Q: The target is the FAD assembly factor SdhE from Candidatus Endolissoclinum faulkneri, and the binder is an antibody Fv.

Target: MTKALEARKKQLRYRSTHTGSKDTELILGQFANKHLESLGESDLDKYEHLLNIEHNLLYRLITNKKIPDKELDTSVLQMLRMLTLNCIK

Starting design: VH: EVQLVESGGDLVKPGGSLKLSCAASGFNFKYFGMSWVRQTPDKRLEWVATISSSGSYIYYPDTVKGRFTISRDNAKNTLYLQMSSLKSEDTAMYYCTRLLESGDSRGGVFEYWGQGTSVTVSS VL: NIMMTQSPSSLAVSAGEKVTMNCKSSQSLFDSKDGENNLAWYQQKPGQSPKLLIYWASTRYSGVPDRFTGSGSGTDFTLTISSVQTEDLAVYYCHQYLPNSPSTFGGGTKLEIK

A model of the two together, with the target as the first chain:
């Protein structure tokens, strides 16, 4: 379990900076640097799900351009949205 | 790699019942909304049912409401469609689809489609 | 239910030509909540399942070639293929997915390559 969890976090860190979209990579990379290591398993599942969302939709969700479906409106999504607000300067 | 594999399509008589399955792999099944979409012999597409990621929201068009039941087992990564009181109009290829998002409304974009399973309702 | 009408029902063109096909809805597909027209386009090649091309009327799905362009708003929408390739032989479907209406599809446009 511990080695599997470490491998999972390493893979998710890589995916955060290699989404195939420069727009999302900046925000997701900053999130990974700041928060990924401290996420519990439940929040890690939620983050991994966000990385599986199609990148045009994901960008709209994390930049506050689209109201998320109710079951997607999670604490992890809100953390990403807060990072985006801090990047607007 | 996202994969959706339907099974359970068959020839049945009017008034009969059938249960379709869709095995999903390559993604976090429990976080995506899922739908069934059918294609009739004249090649028209019809939305049949939607179930949200947790299963808390379920939607049907009037044409199948009360006869069809969509369900999911998130532990087994499987989507189901229980069909009853089948009519000749239900003859179609049935596609399992994954939505772009969680599926908490009647609308939704069908991002991935399985290969389909064929249902024929004939006397 | 929102009726979706596609035209033409079929057409044939030579490889390299520009193709335009139309989709009309019986009511506006603009969703003020997300600021987008809730219209998608799908491609179905012979013997295959449909594949998503475009959503939000003009947003190309990841990996779709840029020769595919969606446009239009309200009730009138267009799919354009700027330079048709032989692998583009397919039926193309439009689809409305407004959150408060049952999803409905157009009848399709069959594209053939001469």
């Amino acid at each position: 379990m511990t080695k599997a969890l470490e491998a999972r976090k390493k893979q998710l860190r890589y995916r955060s900076t290699h989404t195939g979209s420069k727009d999302t990579e900046l925000i997701l990379g900053q999130f990974a640097n700041k928060h990924l290591e401290s996420l519990g398993e439940s929040d890690l599942d939620k983050y991994e799900h966000l990385l599986n969302i199609e990148h045009n939709l994901l960008y709209r969700l994390i930049t506050n351009k689209k109201i998320p479906d109710k079951e997607l409106d999670t604490s992890v999504l809100q953390m990403l949205r807060m990072l985006t607000l801090n990047c607007i300067k | 790699e996202v994969q959706l594999v339907e099974s359970g399509g068959d020839l049945v008589k009017p008034g009969g019942s059938l249960k379709l399955s869709c095995a999903a792999s390559g993604f976090n099944f429990k976080y995506f909304g899922m739908s069934w979409v059918r294609q009739t012999p004249d090649k028209r597409l019809e939305w049949v049912a939607t179930i949200s990621s947790s299963g808390s929201y379920i939607y049907y068009p009037d044409t199948v409401k009360g006869r069809f039941t969509i369900s999911r087992d998130n532990a087994k990564n499987t989507l189901y469609l229980q069909m009853s009181s089948l009519k000749s109009e239900d003859t179609a290829m049935y596609y399992c689809t994954r939505l772009l998002e969680s599926g908490d409304s009647r609308g939704g974009v069908f991002e991935y489609w399985g290969q389909g399973t064929s249902v024929t309702v004939s006397s | 239910n929102i009726m979706m009408t596609q035209s033409p029902s079929s057409l044939a063109v030579s490889a390299g030509e520009k193709v335009t096909m139309n989709c009309k809805s019986s009511q506006s597909l603009f969703d003020s909540k997300d600021g987008e027209n809730n219209l998608a386009w799908y491609q179905q090649k012979p013997g295959q399942s449909p594949k998503l091309l475009i959503y939000w009327a003009s947003t190309r799905y990841s990996g779709v070639p840029d020769r595919f362009t969606g446009s239009g708003s309200g009730t009138d929408f267009t799919l354009t293929i700027s330079s048709v390739q032989t692998e583009d032989l397919a039926v193309y479907y439009c689809h409305q997915y407004l959150p408060n209406s049952p999803s409905t599809f157009g009848g399709g446009t069959k594209l053939e390559i001469k």

How does it sit?

A: Every structure and outcome here is predicted, not measured. Numbering runs sequentially along each chain. Heavy-chain CDR-H1 rests on target D45, H49 and N52, CDR-H2 hydrogen-bonds to target E71, and CDR-H3 lies along target D69 and K70. Light-chain CDR-L2 and its neighbours cover target E54 to R60.

Q: Taking that as the template, does heavy-chain F32W+I58T+D104E bind more poorly, as a colleague thinks?

A: No, it is predicted to bind more strongly, and becomes the template. In CDR-H1, the larger W32 ring keeps target H49 and N52 and adds I53. In CDR-H3, the longer E104 hydrogen-bonds to the backbone of target E71 as well as K70. Position 58 has no steady contact either way. Extra reach may help, but no single change can take the credit.

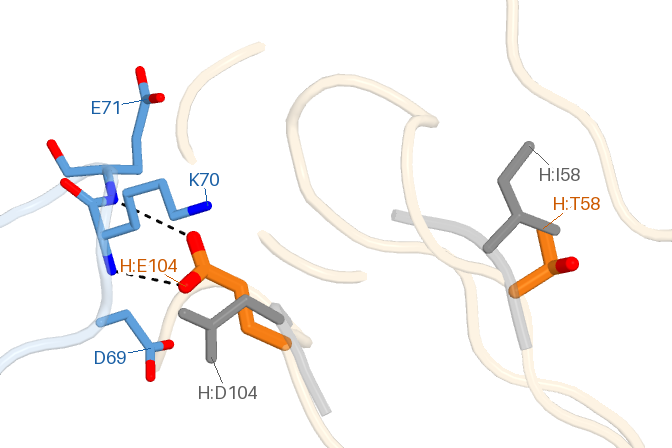
Heavy-chain D104E and I58T with target D69, K70 and E71, old side chains in gray, new ones in orange and target residues in blue. Throughout, dashed lines are the polar contacts of just the one model drawn; the description keeps to bonds found in a majority of the models.

Q: What does heavy-chain Y31F do to the interaction?

A: It tightens the predicted interaction and is carried forward. Without its hydroxyl, this CDR-H1 ring still lies against target D45 and H49, but trades E71 for K46. The site may prefer a plain aromatic ring to one with a polar tip.

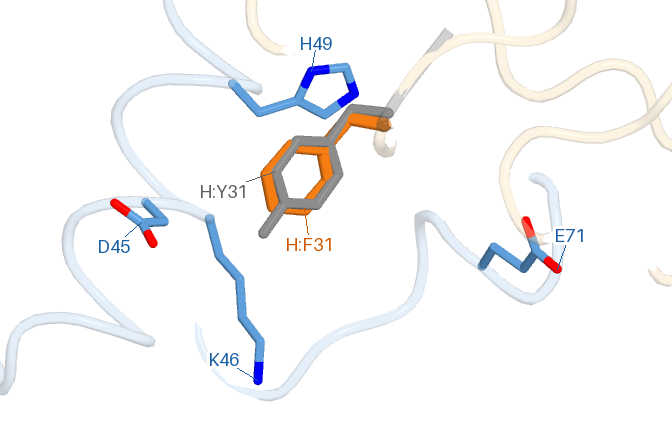
Heavy-chain Y31F with target D45, K46, H49 and E71.

Q: Is light-chain K33W better, worse or a tie?

A: Far worse, as modelled, so the template stays. This CDR-L1 position has no steady target contact in either template or candidate. Elsewhere, heavy-chain S54 loses its hydrogen bonds to target E71, and heavy-chain F31 leaves target K46. The effect looks indirect.

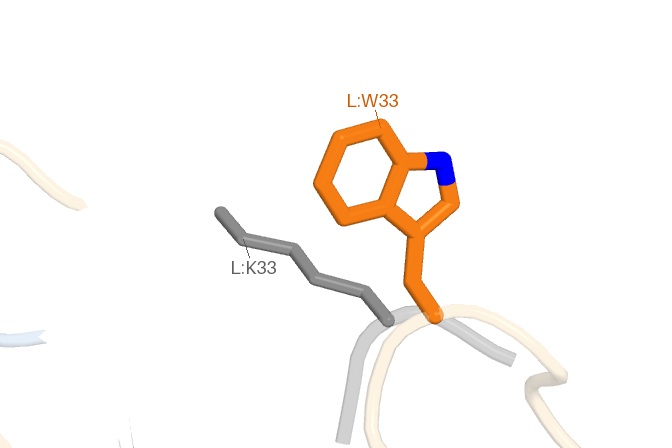
Light-chain K33W, with the old binder laid onto the new pose and no target residue close enough to draw.

Q: Does heavy-chain F31H+E104G bind more or less avidly?

A: Much less avidly, by prediction. H31 gains a hydrogen bond to target D45 but gives up K46. G104 only grazes target D69 and K70, losing the glutamate's packing and backbone hydrogen bonds, and heavy-chain S102 no longer rests against target D69. Removing the glutamate is a plausible cause, though the histidine may contribute.

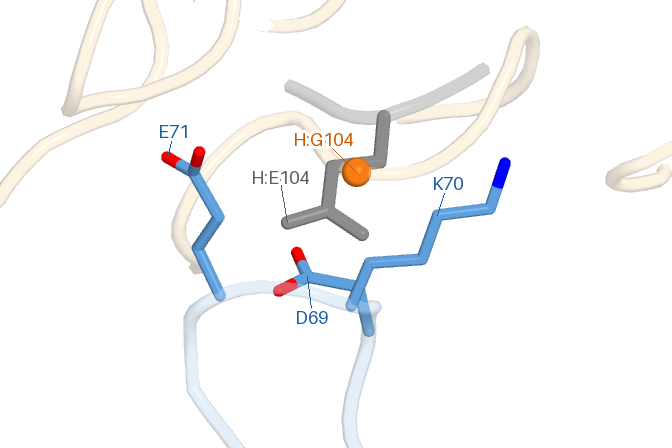
Heavy-chain E104G with target D69, K70 and E71.

Q: Is heavy-chain S102G a poorer binder than the template?

A: Yes, its predicted binding is weaker. This CDR-H3 position keeps its backbone hydrogen bond to target D69 but stops packing there, and heavy-chain E101 loses touch with target L72. Even serine's small side chain seems useful, and glycine may also make the loop too flexible.

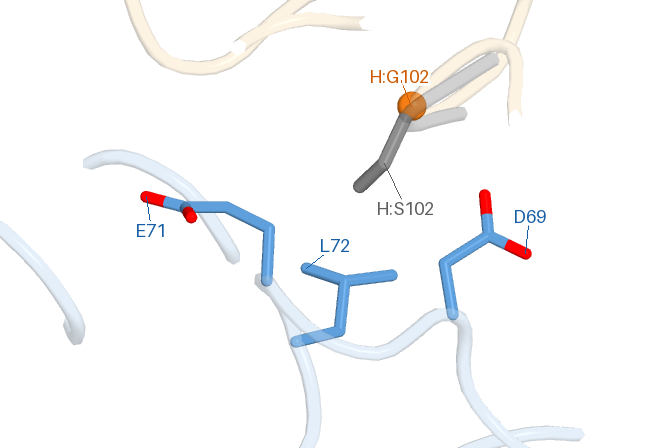
Heavy-chain S102G with target D69, E71 and L72.

Q: What happens with heavy-chain F31L+Y57R plus light-chain W56I?

A: The modelled interaction loosens greatly. In CDR-L2, W56 spans target L57, R60 and K66, whereas isoleucine reaches only R60. In CDR-H2, R57 puts a positive charge beside target K70, which tyrosine merely brushes. L31 keeps target D45 and H49 but loses K46. Salt bridges form elsewhere, from heavy-chain K30 to target D45 and light-chain D34 to target K66, but apparently cannot offset the lost rings and likely repulsion.

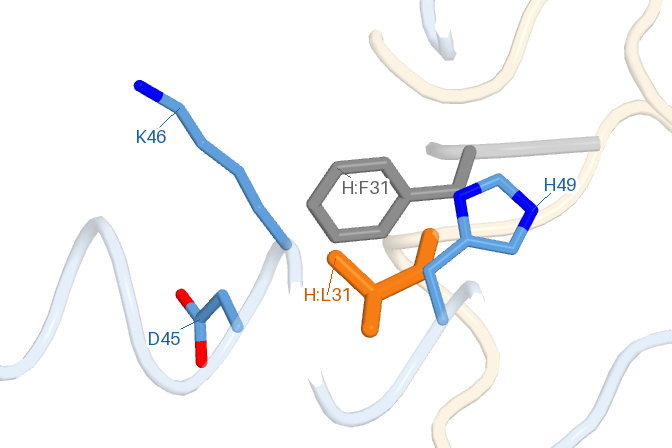
Heavy-chain F31L with target D45, K46 and H49.

Q: How would you tag light-chain K33G?

A: Far worse in the prediction. Neither residue makes steady contact with the target, so the contacts offer no explanation. Since tryptophan and glycine both fare badly, lysine may matter for the loop's shape or charge.

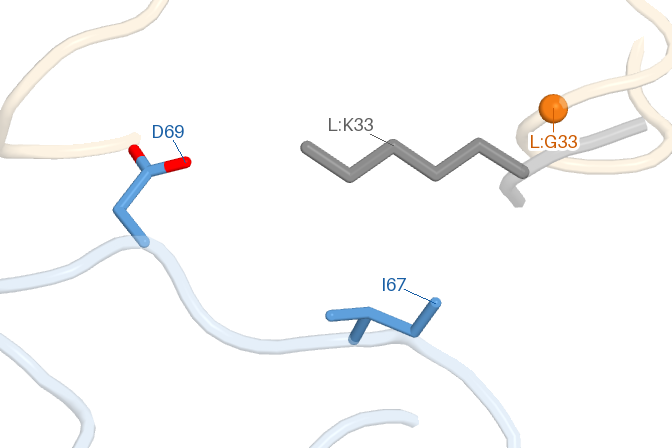
Light-chain K33G with target I67 and D69.

Q: Does light-chain Y55H bind more or less avidly?

A: About equally, as computed, and the template is unchanged. At this framework position beside CDR-L2, histidine keeps tyrosine's packing and hydrogen bond with target E54, but not its bond to the backbone of target L57. Light-chain R60 and S62 also lose hydrogen bonds, while light-chain W56 gains target N56 and heavy-chain Y57 gains target E71. A polar ring facing E54 may be enough.

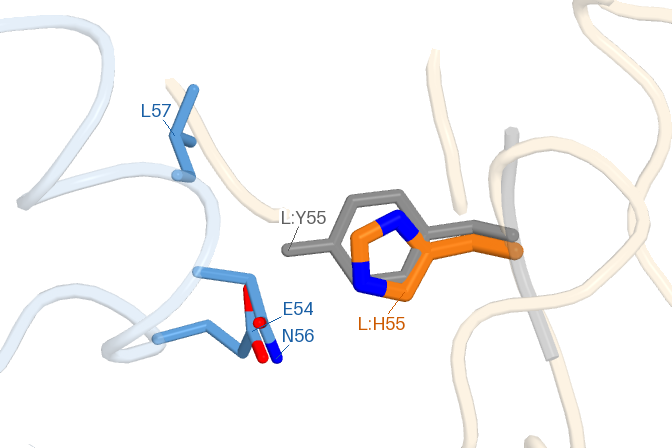
Light-chain Y55H with target E54, N56 and L57.

Q: My colleague expects poorer binding from heavy-chain S53L+E104N plus light-chain T59H. Is that so?

A: Yes, it is predicted to be weaker. In CDR-H2, L53 replaces serine's hydrogen bond to target E71 with packing and a backbone bond. N104 removes a negative charge near target D69 and E71, but loses the hydrogen bonds to the target backbone. In CDR-L2, H59 rests on target N56 as threonine does. Those lost bonds may outweigh the charge relief, though no change is isolated.

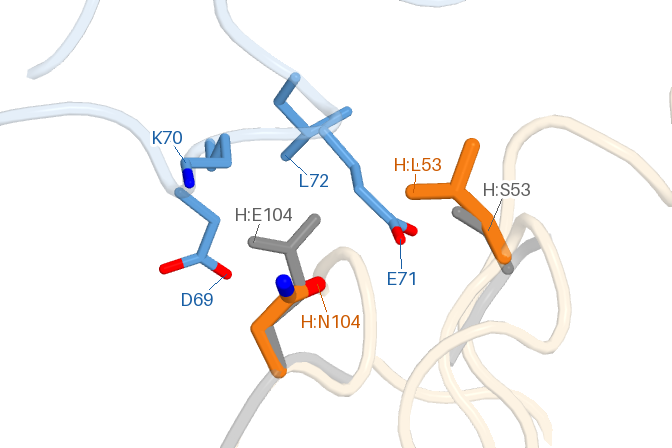
Heavy-chain E104N and S53L with target D69, K70, E71 and L72.

Q: What does heavy-chain S52N+S56H+S102H do?

A: It sharply loosens the predicted interaction. In CDR-H2, position 52 still only skims target E71, and position 56 loses its faint contact there. H102 hydrogen-bonds to target H49 and E71 and touches L72, but abandons D69, against which heavy-chain E101 also stops packing. The bulkier residue may pull CDR-H3 out of place.

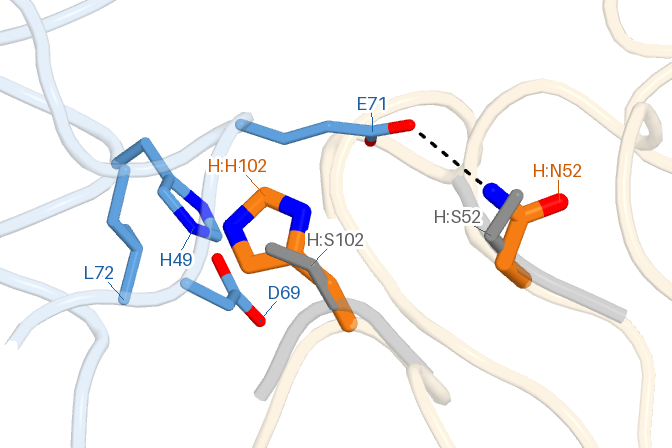
Heavy-chain S102H and S52N with target H49, D69, E71 and L72.

Q: Better, worse or a tie for heavy-chain E104Y plus light-chain D34W+Y55K?

A: Far worse by prediction, and the candidate has no reliable placement on the target. In the template, E104 bonds to the backbone of target K70 and E71, Y55 holds target E54, and D34 in CDR-L1 lies near target R60 and K65. Disturbing both chains' footholds may be too much, but the new contacts cannot be read.

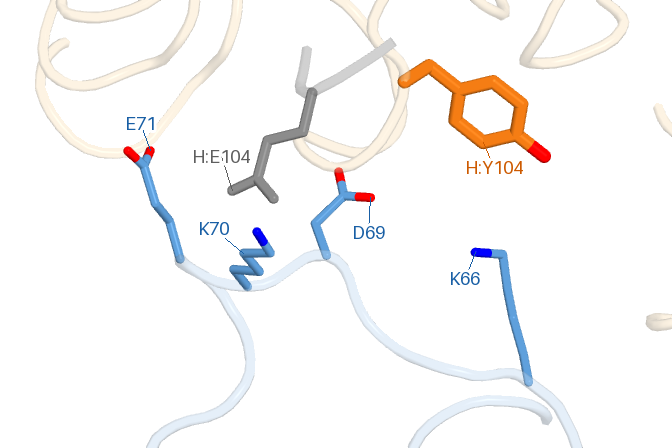
Heavy-chain E104Y, with the candidate laid onto the template's pose, and target K66, D69, K70 and E71.

Q: Is heavy-chain S53N more or less avid?

A: Less avid, as modelled. Asparagine still hydrogen-bonds to target E71, but neighbouring heavy-chain S54 loses its bonds there, and heavy-chain F31 leaves target K46. A new bond from heavy-chain S102 to target D69 does not appear to compensate. This turn may have little room for a larger side chain.

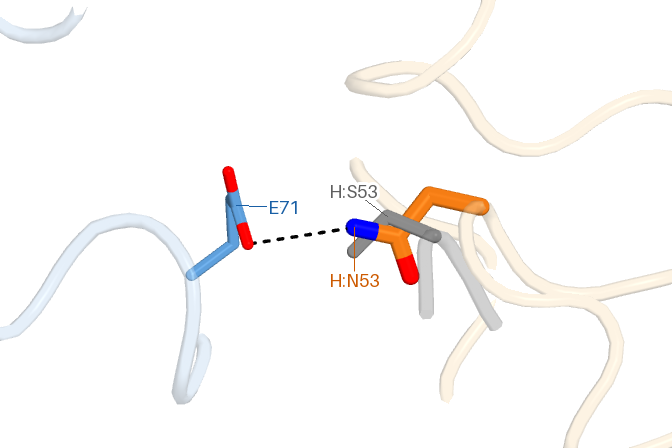
Heavy-chain S53N with target E71.

Q: Does heavy-chain S54P+R106E bind more poorly, as my colleague suspects?

A: No, predicted binding is stronger, and it becomes the template. In CDR-H2, P54 packs against target E71, while the hydrogen bonds from positions 53 and 54 disappear. Position 106 in CDR-H3 has no steady contact either way. Heavy-chain Y57 gains a hydrogen bond to target K70, heavy-chain S102 reaches target E71, and light-chain D34 forms a salt bridge with target K66. Proline may stiffen the turn, or the charge reversal may help indirectly; the two cannot be separated.

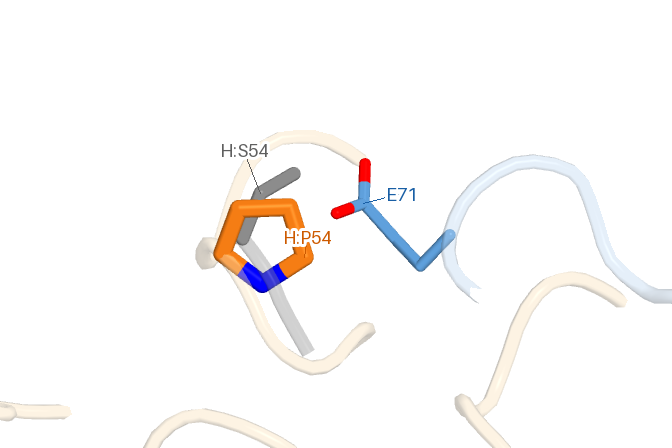
Heavy-chain S54P with target E71.

Q: What does heavy-chain F31Y+E101S+E104G do?

A: It greatly weakens the computed interaction. Y31 touches target D45 and H49 as phenylalanine does. In CDR-H3, S101 hydrogen-bonds to target D69 but gives up the salt bridge to K66 and the packing on L57. G104 has no steady contact. Both glutamates sit near the negative target D69, yet their contacts seem worth that cost.

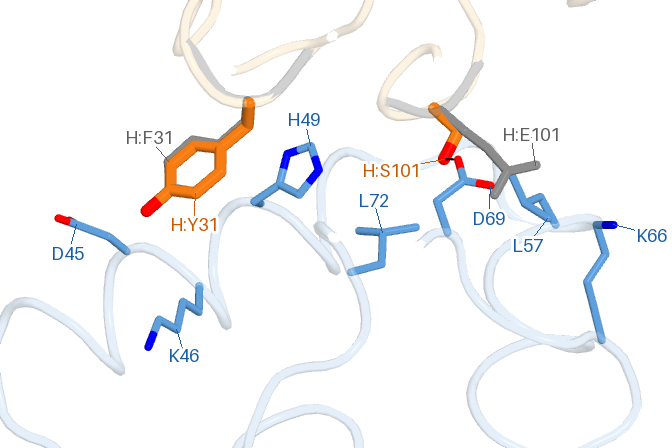
Heavy-chain E101S and F31Y with target D45, K46, H49, L57, K66, D69 and L72.

Q: Which tag fits heavy-chain S53R+G103A?

A: Far worse, as predicted. R53 turns a faint contact with target E71 into a salt bridge, packing and a bond to its backbone. But A103 in CDR-H3 loses glycine's light touch on target D69, heavy-chain S102 loses its backbone bond to that residue, and heavy-chain Y57 loses its bond to target K70. Either larger side chain could be displacing the loops.

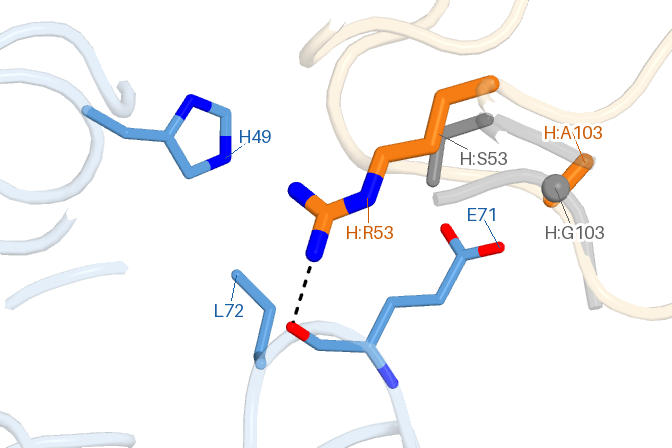
Heavy-chain S53R and G103A with target H49, E71 and L72.

Q: Which design is best overall?

A: The one carrying heavy-chain Y31F+F32W+S54P+I58T+D104E+R106E. It is predicted to bind far better than the start, with a confidently modelled interface.

Final design: VH: EVQLVESGGDLVKPGGSLKLSCAASGFNFKFWGMSWVRQTPDKRLEWVATISSPGSYTYYPDTVKGRFTISRDNAKNTLYLQMSSLKSEDTAMYYCTRLLESGESEGGVFEYWGQGTSVTVSS VL: NIMMTQSPSSLAVSAGEKVTMNCKSSQSLFDSKDGENNLAWYQQKPGQSPKLLIYWASTRYSGVPDRFTGSGSGTDFTLTISSVQTEDLAVYYCHQYLPNSPSTFGGGTKLEIK

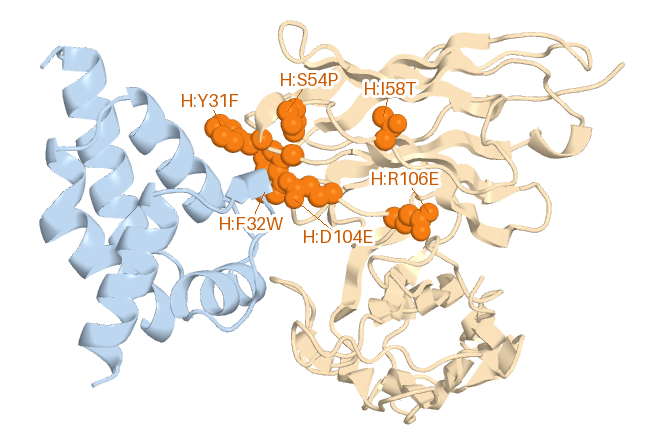
The whole final complex, with the target pale blue, the binder pale orange and side chains that differ from the start as orange spheres.

Q: What does this target want from a binder?

A: The predictions favor aromatic rings against target D45, H49, N52 and I53, supplied by heavy-chain F31 and W32. Along target K66 to E71, they favor heavy-chain glutamates at 101 and 104, for a salt bridge and hydrogen bonds to the backbone, with small S102 and G103 between. Heavy-chain S53, P54 and Y57 suit the side around target K70 and E71.

On the light chain, they favor broad W56 across target L57, R60 and K66, a polar ring at 55 facing target E54, and acidic D34 and E36 opposite target K66 and R60. Many of these preferences rest on combined changes or unchanged contacts. The predictions argue against enlarging heavy-chain S53, stripping CDR-H3 side chains down to glycine, or replacing light-chain K33, despite its lack of steady contact.